# Side-chain swaps in a minibinder against Trichoplax glutathione transferase

This site on the glutathione transferase from Trichoplax posed a problem of mixed chemistry. Aromatic and aliphatic side chains lay among charged ones, spread over helices, loops and a strand, so a binder had to cover greasy surface without stranding polar groups away from water.

Target sequence: MPKYILHYLDIDARAELIRLILAYDDIHFKEILYSFEEWPTVKEKFPYETVPVLVMDGKEVAQSGAITRYLARVAGINGKTTTEKAMADMYVDTFIYDIVEKSYSFRLPALEPDEEKRKEKAQEFLKEKLIPFLDQLEELYKKNGGGPWFCGETFTYADLAYFRMVNNVHDLVMQVPTPHPHLQENYERTANIPRIAEYQKNKKQDRII

Starting 70-residue minibinder: SKKELRAEERLMFAAIYLLIKSKKGKLTEEQEKRLDELIEEYAEIKGIDDIDEIIEELEEKAREFVKKFF

Predicted structure:
């Protein structure tokens, strides 16, 4: 029996950081994926009628944030000190909720059908949110010793969350005019972790969002 | 009621097809036909003649889905 069962839709979205943490620590798990078409018929089986849900020893844990914090602790990548734990949580919440999830409103045609409005909103987000954020993040990273990780010498799930963010909003990041060499080095360092590289190579290509 | 449950089911599946279209860029011809049928059936069950009203409800349902799962 696998130690964990992960239930989700057949998309990246709120499960992708979960999957990255599981891959990083080589945690044995079973994944049960539902199509969008299946979801209405199965949703009543889950807490709050939502996914992701992680099942461990018959107990169901919902909420992607709770699941990622738990798995980061299991993998030993939630930070070594109380301060590092708080900083890692802050970075993850910023990357996932303030960047990735906020961008969906103009990246998904179902949410903004007008292509020209999507382009306009994307440029507004790039100029007013993403560029200033990355500029500030690069400077903070440099002031904090320049790496190798967001929490300094300690690799945490914040580094996986940054990797997730960059991959998710790649088209926007490619339009950023100012180089961020420390952030680029961080991204490449995470991408070259053997289990992360293997996960990315083998992951399902049609699950991108 | 049973009538309202059937309407909600159609709206939910129609919103799901919009999300599939967002993910894949387009629907197959069969999926487009099914989306049209779901919208027509929903309109008939609810007694709605205004297509703009149905589109607004569909978009709101899609937003709820994204907010909950994405």
């Amino acid at each position: 029996m696998p130690k964990y069962i992960l239930h989700y839709l057949d998309i990246d979205a709120r499960a992708e950081l979960i999957r990255l943490i599981l891959a990083y620590d080589d945690i044995h798990f079973k994944e049960i994926l539902y199509s969008f078409e299946e979801w209405p018929t199965v949703k009543e089986k889950f807490p709050y009628e939502t996914v992701p849900v992680l099942v461990m020893d018959g107990k169901e844990v919902a909420q992607s944030g709770a699941i990622t914090r738990y798995l980061a602790r299991v993998a030993g990548i939630n930070g070594k000190t109380t301060t590092e734990k708080a900083m890692a949580d802050m970075y993850v919440d910023t990357f996932i909720y303030d960047i990735v999830e906020k961008s969906y409103s103009f990246r998904l045609p179902a949410l903004e059908p007008d292509e020209e409005k999507r382009k306009e909103k994307a440029q507004e987000f790039l100029k007013e949110k993403l560029i200033p954020f990355l500029d500030q993040l690069e400077e903070l990273y440099k002031k904090n010793g320049g790496g190798p990780w967001f929490c300094g010498e300690t690799f945490t799930y914040a580094d996986l969350a940054y990797f997730r963010m960059v991959n998710n909003v790649h088209d926007l990041v490619m339009q950023v005019p100012t180089p961020h060499p420390h952030l680029q080095e961080n991204y490449e360092r995470t991408a070259n972790i053997p289990r992360i590289a293997e996960y990315q190579k083998n992951k399902k290509q049609d699950r991108i969002i | 009621s049973k009538k309202e449950l059937r309407a909600e089911e159609r709206l939910m599946f129609a919103a799901i097809y919009l999300l599939i279209k967002s993910k894949k860029g387009k629907l197959t011809e069969e999926q487009e036909k099914r989306l049209d049928e779901l919208i027509e059936e929903y309109a008939e069950i609810k007694g709605i003649d205004d297509i703009d009203e149905i589109i607004e409800e569909l978009e709101e349902k899609a937003r709820e889905f994204v907010k909950k799962f994405f």

Nothing was measured at the bench; all structures and outcomes here were computed predictions. Each round altered the working design, the best so far, and was judged against it.

## Round 1: Phe70Ala

With Phe70Ala in the binder, predicted affinity fell. The binder's terminal Phe70 had nestled among target Ile11, Ala13, Phe36, Tyr104, Leu108 and Ile209. The variant could not be placed reliably, perhaps because a methyl group left this hydrophobic pocket mostly empty.

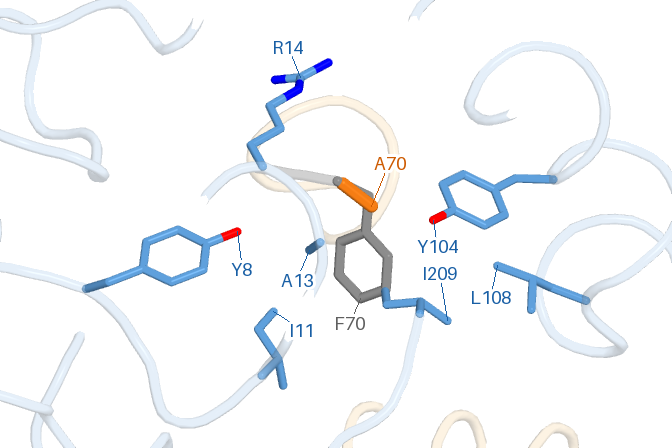
Phe70Ala, with the old side chain gray, the new one orange and target residues, including Ile11, Tyr104 and Leu108, blue. Here and below, any dashes link polar atoms that lie close in one sampled model; only those that persist from model to model count as bonds in the text.

## Round 2: Phe70Leu

The Phe70Leu variant was expected to bind more weakly than the working design. Its placement was uncertain even though leucine is hydrophobic, suggesting that the pocket also needed the ring's size or flatness.

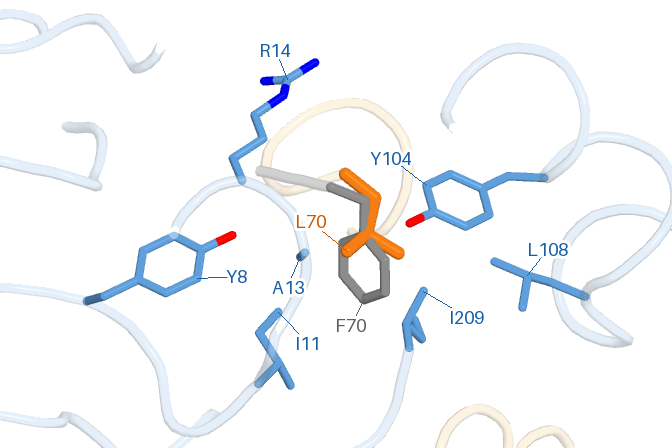
Phe70Leu beside target Ile11, Tyr104 and Ile209.

## Round 3: Ser22Leu/Phe70Ala

Ser22Leu/Phe70Ala produced looser predicted binding. Ser22, on binder helix 1, had touched target Pro109 and hydrogen-bonded to the Ala110 backbone. No dependable complex emerged, and since Phe70Ala had already hurt alone, leucine's share was unknown.

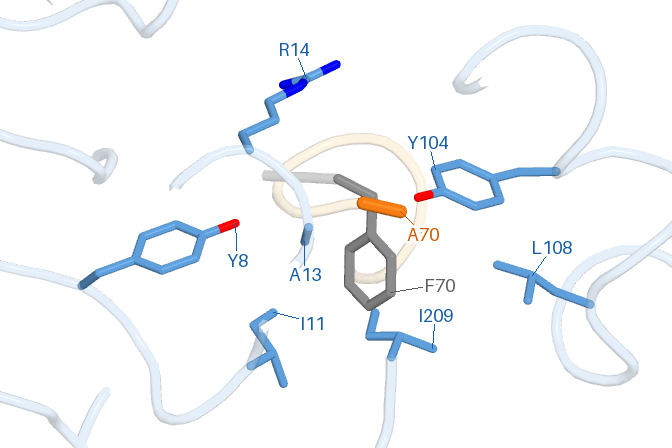
The Phe70Ala swap near target Ala13, Tyr104 and Leu108.

## Round 4: Phe69Asp

For Phe69Asp, the affinity prediction came back about flat. On binder helix 3, Phe69 had rested against target Leu9, Trp39, Thr50 and Val51, its backbone bonded to Tyr8. Aspartate seemed ill suited to those neighbours, but its position was unresolved, leaving the tie unexplained.

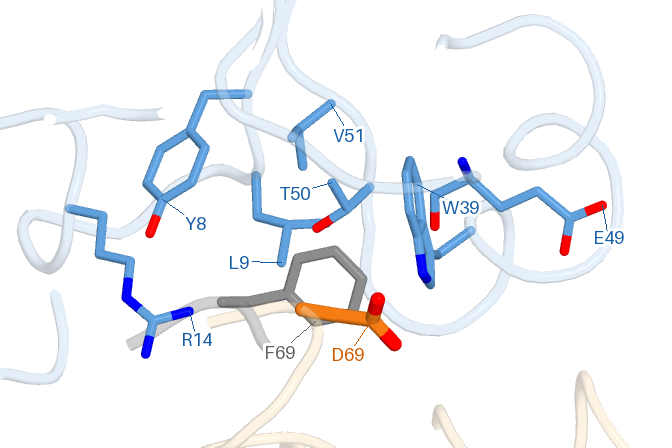
Phe69Asp beside target Leu9, Trp39 and Val51.

## Round 5: Lys23Arg

When the binder carried Lys23Arg, its modelled affinity held roughly steady. On helix 1, arginine kept lysine's contact with target Ile11 but lost the hydrogen bonds to the Asp10 and Asp206 backbones, while binder Phe65 left target Phe36. Those interactions apparently contributed little.

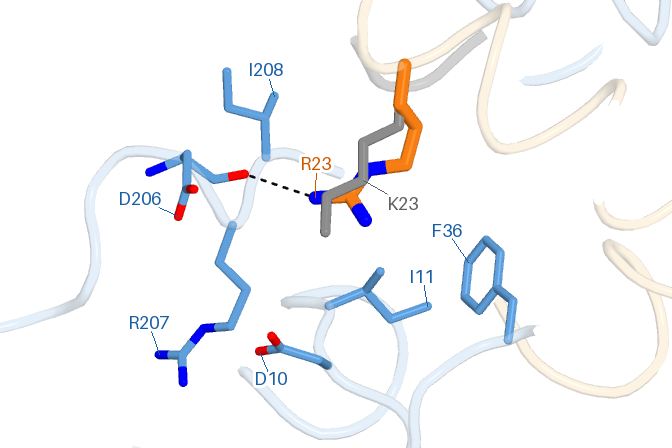
Lys23Arg near target Asp10, Ile11 and Asp206.

## Round 6: Ile20Val/Lys23Glu

The Ile20Val/Lys23Glu variant was expected to bind about as tightly as the working design. Valine still reached target Phe36, while glutamate turned to Leu108, Ile208 and the Ala110 backbone. Binder Phe70 traded target Phe36 for Ile208, and binder Val66 lost Leu108. Gains and losses may have cancelled.

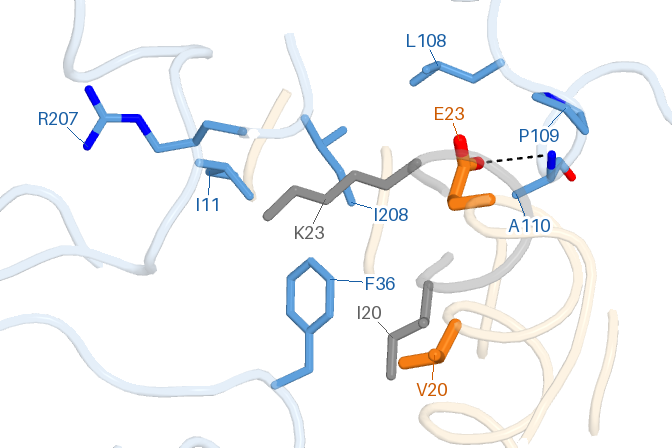
Ile20Val/Lys23Glu with target Phe36, Leu108, Ala110 and Ile208.

## Round 7: Ile16Asn

Ile16Asn loosened computed binding. Ile16, on binder helix 1, had covered target Phe36 and Pro40, and the variant found no convincing fit. A polar amide was probably a poor partner for those nonpolar rings.

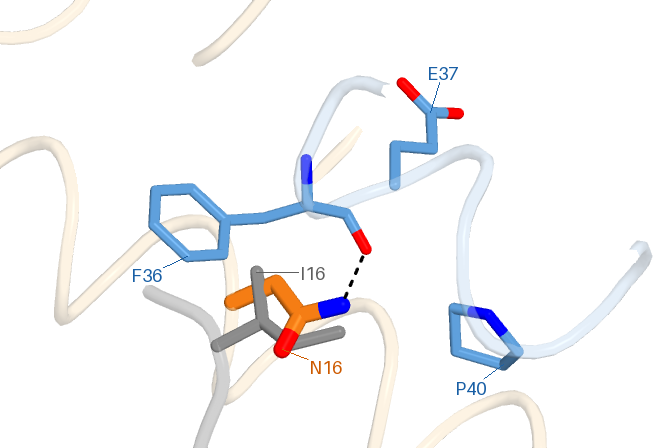
Ile16Asn facing target Phe36, Glu37 and Pro40.

## Round 8: Ser22Val

For Ser22Val, the affinity prediction pointed down. The complex was poorly defined, but valine lacks a hydroxyl and adds a branch, so it may have disrupted the bond to target Ala110 or crowded that turn of the chain.

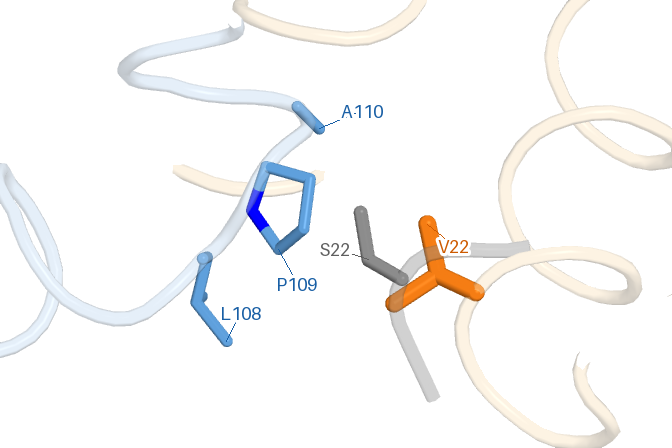
Ser22Val beside target Leu108, Pro109 and Ala110.

## Round 9: Phe70His

With Phe70His in place, predicted affinity dropped, and the binder's position became uncertain. Histidine kept a flat ring, but a smaller, more polar one, suggesting that aromaticity alone did not satisfy the pocket.

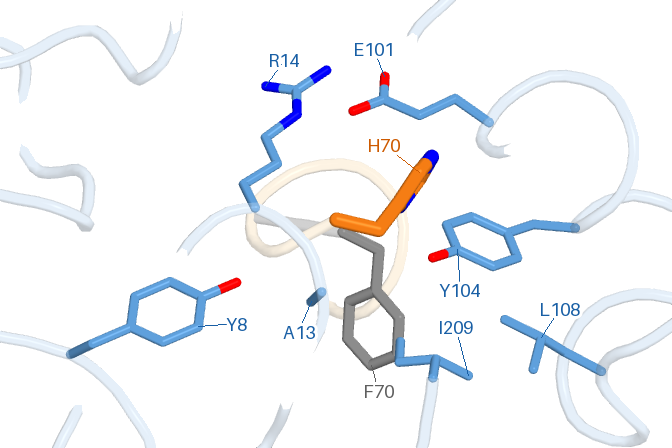
Phe70His among target Arg14, Glu101, Tyr104 and Leu108.

## Round 10: Leu18Lys/Phe70Leu

The Leu18Lys/Phe70Leu variant was expected to bind more weakly. Binder Leu18, on helix 1, had only grazed target Ala110, and the new contacts could not be trusted. Phe70Leu alone might have explained the loss. The starting sequence remained the working design.

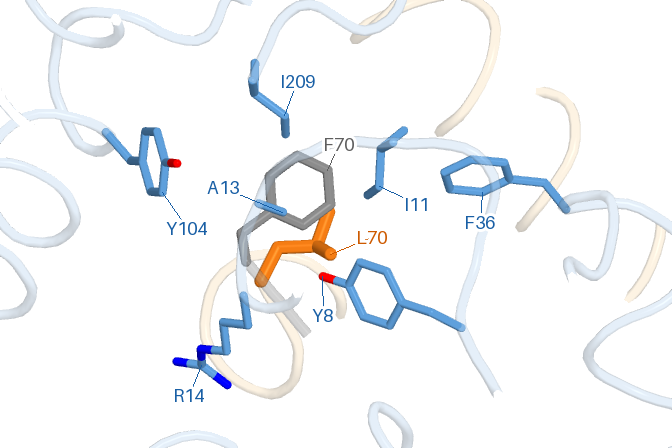
The Phe70Leu swap near target Ile11, Phe36 and Tyr104.

## Round 11: Lys67Phe/Phe69Tyr

Lys67Phe/Phe69Tyr produced far tighter predicted binding and became the working design. Tyr69 kept the backbone bond to target Tyr8 and the contacts with Leu9, Trp39 and Thr50, lost Val51, and added a hydrogen bond to Trp39. Phe67, also on helix 3, simply retained the backbone bond to target Arg14.

Elsewhere, binder Ala62 gained target Ala110, binder Val66 lost Leu108, and binder Lys68 lost Glu49 and Thr50. Tyrosine's pairing of a ring with a hydroxyl plausibly suited this partly polar patch, but neither swap was tested alone, so neither earned sole credit.

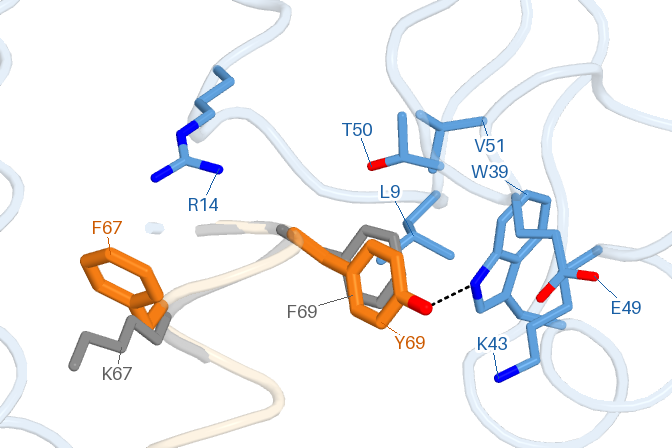
Lys67Phe/Phe69Tyr with target Leu9, Arg14, Trp39 and Thr50.

## Round 12: Phe70Ala

For Phe70Ala on this new background, predicted affinity went sharply down. Phe70 had lain among target Ile11, Phe36, Tyr104, Leu108 and Ile209, its backbone bonded to that of Arg14. Without the ring, placement again became unreliable; the neighbouring aromatics apparently could not compensate.

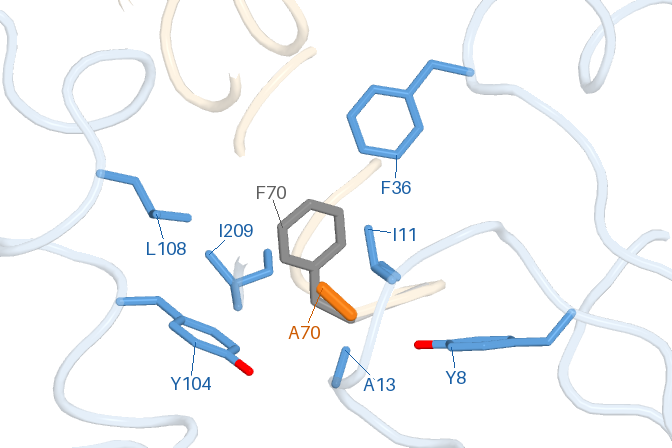
Phe70Ala amid target Ile11, Phe36, Tyr104 and Ile209.

## Round 13: Lys23Met

Once the binder carried Lys23Met, its predicted affinity rose, and the swap was kept. In the working design, Lys23 had leaned on target Ile208 and Ile209. Methionine held both and added Ile11 and Phe36, probably because a flexible, uncharged chain was easier to bury there. Binder Tyr69 regained target Val51, while binder Leu19 lost Phe36.

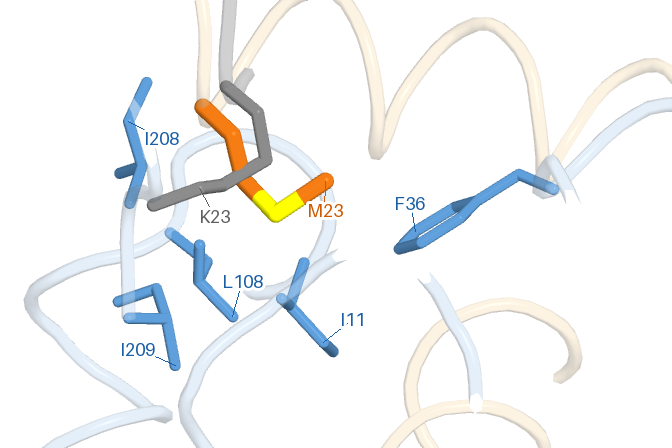
Lys23Met among target Ile11, Phe36, Ile208 and Ile209.

## Round 14: Phe13Asn

The Phe13Asn variant was expected to bind about as well as the working design and was not kept. On binder helix 1, the ring had rested on target Pro40, which asparagine merely brushed. That contact appeared dispensable.

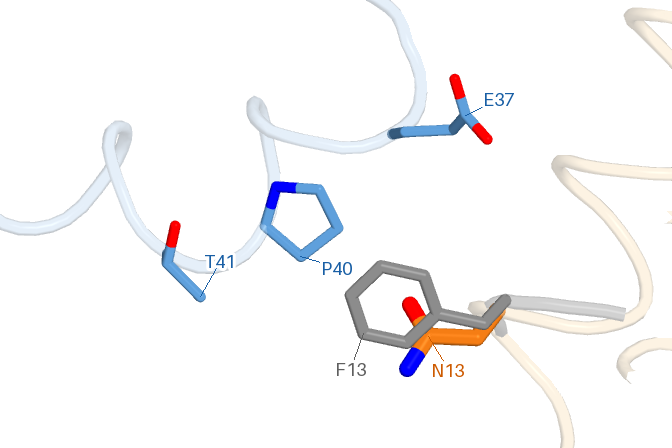
Phe13Asn near target Glu37, Pro40 and Thr41.

## Round 15: Ile20Trp

Ile20Trp gave far looser modelled binding. Ile20, on binder helix 1, had met target Phe36 and Glu37; tryptophan retained only Phe36. Since valine had been tolerated in an earlier pair, excess bulk was a plausible cause, though the contacts alone did not explain so large a loss.

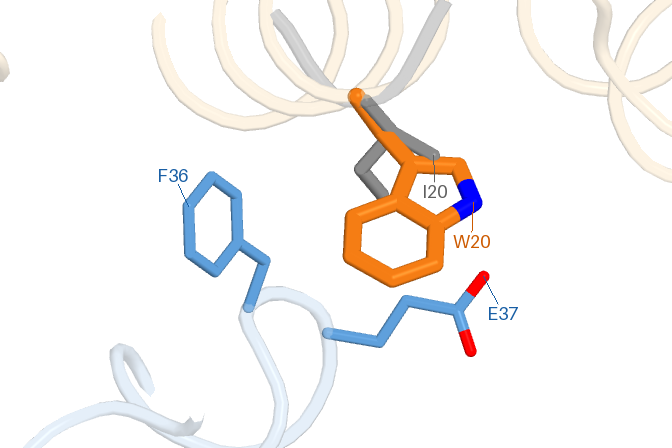
Ile20Trp facing target Phe36 and Glu37.

## Round 16: Arg6Ile/Met23Lys

For Arg6Ile/Met23Lys, predicted affinity stayed about level, and the working design stood. Binder position 6 had no lasting target contact either way. Lysine kept target Ile11 and Phe36 and exchanged Ile208 and Ile209 for a salt bridge to Asp10 and a hydrogen bond to its backbone.

Binder Leu18, Leu19 and Phe70 gained target Ala110, Phe36 and Ala13 respectively, while Tyr69 lost Val51. These gains may have offset methionine's removal, making its advantage look dependent on context.

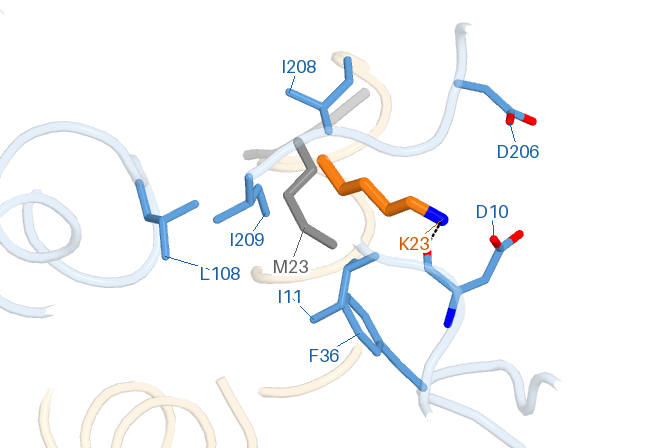
The Met23Lys swap beside target Asp10, Ile11 and Phe36.

## Round 17: Tyr69Met

With Tyr69Met, computed affinity held about steady, and tyrosine stayed. Methionine preserved the backbone bond to target Tyr8 and the contacts with Leu9, Trp39 and Thr50, but lost Val51 and the Trp39 hydrogen bond. This argued against that bond as the main source of the gain in round 11.

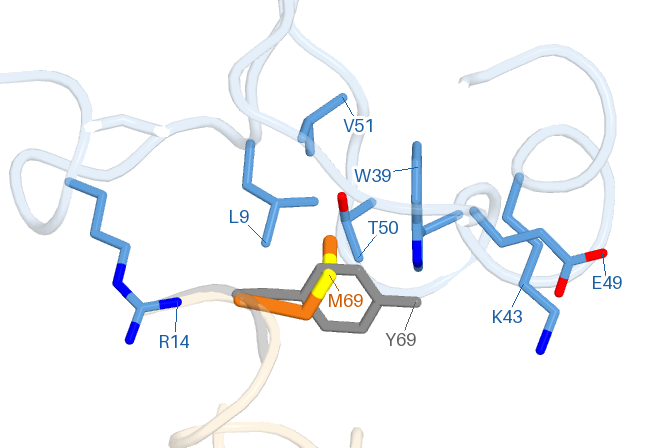
Tyr69Met beside target Leu9, Trp39 and Thr50.

## Round 18: Ile16Leu/Phe70Gln

The Ile16Leu/Phe70Gln variant was expected to bind far more weakly. Leucine still covered target Phe36 and Pro40, but glutamine left the pocket to hydrogen-bond with target Gln63. Binder Lys68 and Tyr69 lost their backbone bonds to target Arg14 and Tyr8, and binder Ile20 lost Glu37.

A new salt bridge from binder Lys24 to target Asp206, and contacts from binder Phe67 to target Tyr104 and Leu111, apparently fell short of compensating. Earlier rounds pointed to Phe70Gln as the likelier cause, though it was not isolated.

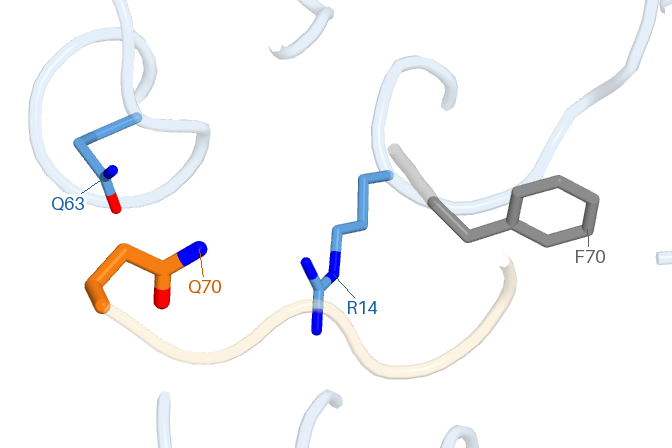
Phe70Gln near target Arg14 and Gln63, with the old binder superimposed on the new pose.

## The final design

The overall best was Lys23Met/Lys67Phe/Phe69Tyr, reached in round 13. It was predicted to bind far more tightly than the start, through a confidently modelled interface.

Final sequence: SKKELRAEERLMFAAIYLLIKSMKGKLTEEQEKRLDELIEEYAEIKGIDDIDEIIEELEEKAREFVFKYF

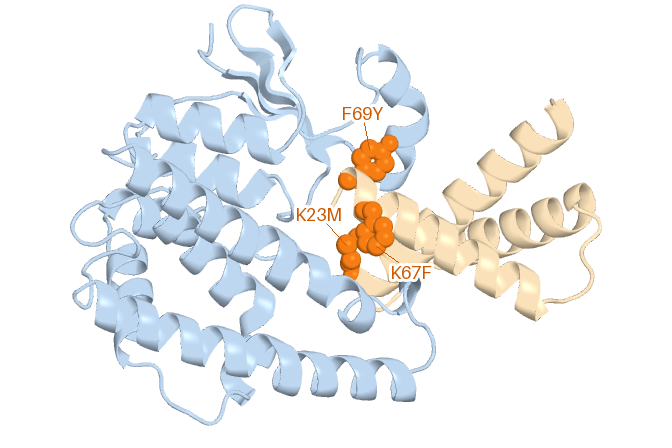
The whole final complex, with the target pale blue, the binder pale orange and the Lys23Met/Lys67Phe/Phe69Tyr side chains as orange spheres.

## What this target wants

The predictions favored, above all, phenylalanine at binder position 70, in the pocket lined by target Ile11, Phe36, Tyr104, Leu108 and Ile209. Every variant with a smaller, aliphatic or polar replacement fared worse. Next to it they favored Phe67 and Tyr69 as a pair, in a stretch whose backbone bonded to target Arg14 and Tyr8, although position 69 also accepted methionine.

On helix 1, they favored an aliphatic residue at 16 and a modestly sized one at 20 against target Phe36, serine at 22 beside target Ala110, and, less decisively, methionine at 23. Position 13 was forgiving. The swaps to avoid on this helix were asparagine at 16, bulky tryptophan at 20 and branched valine at 22.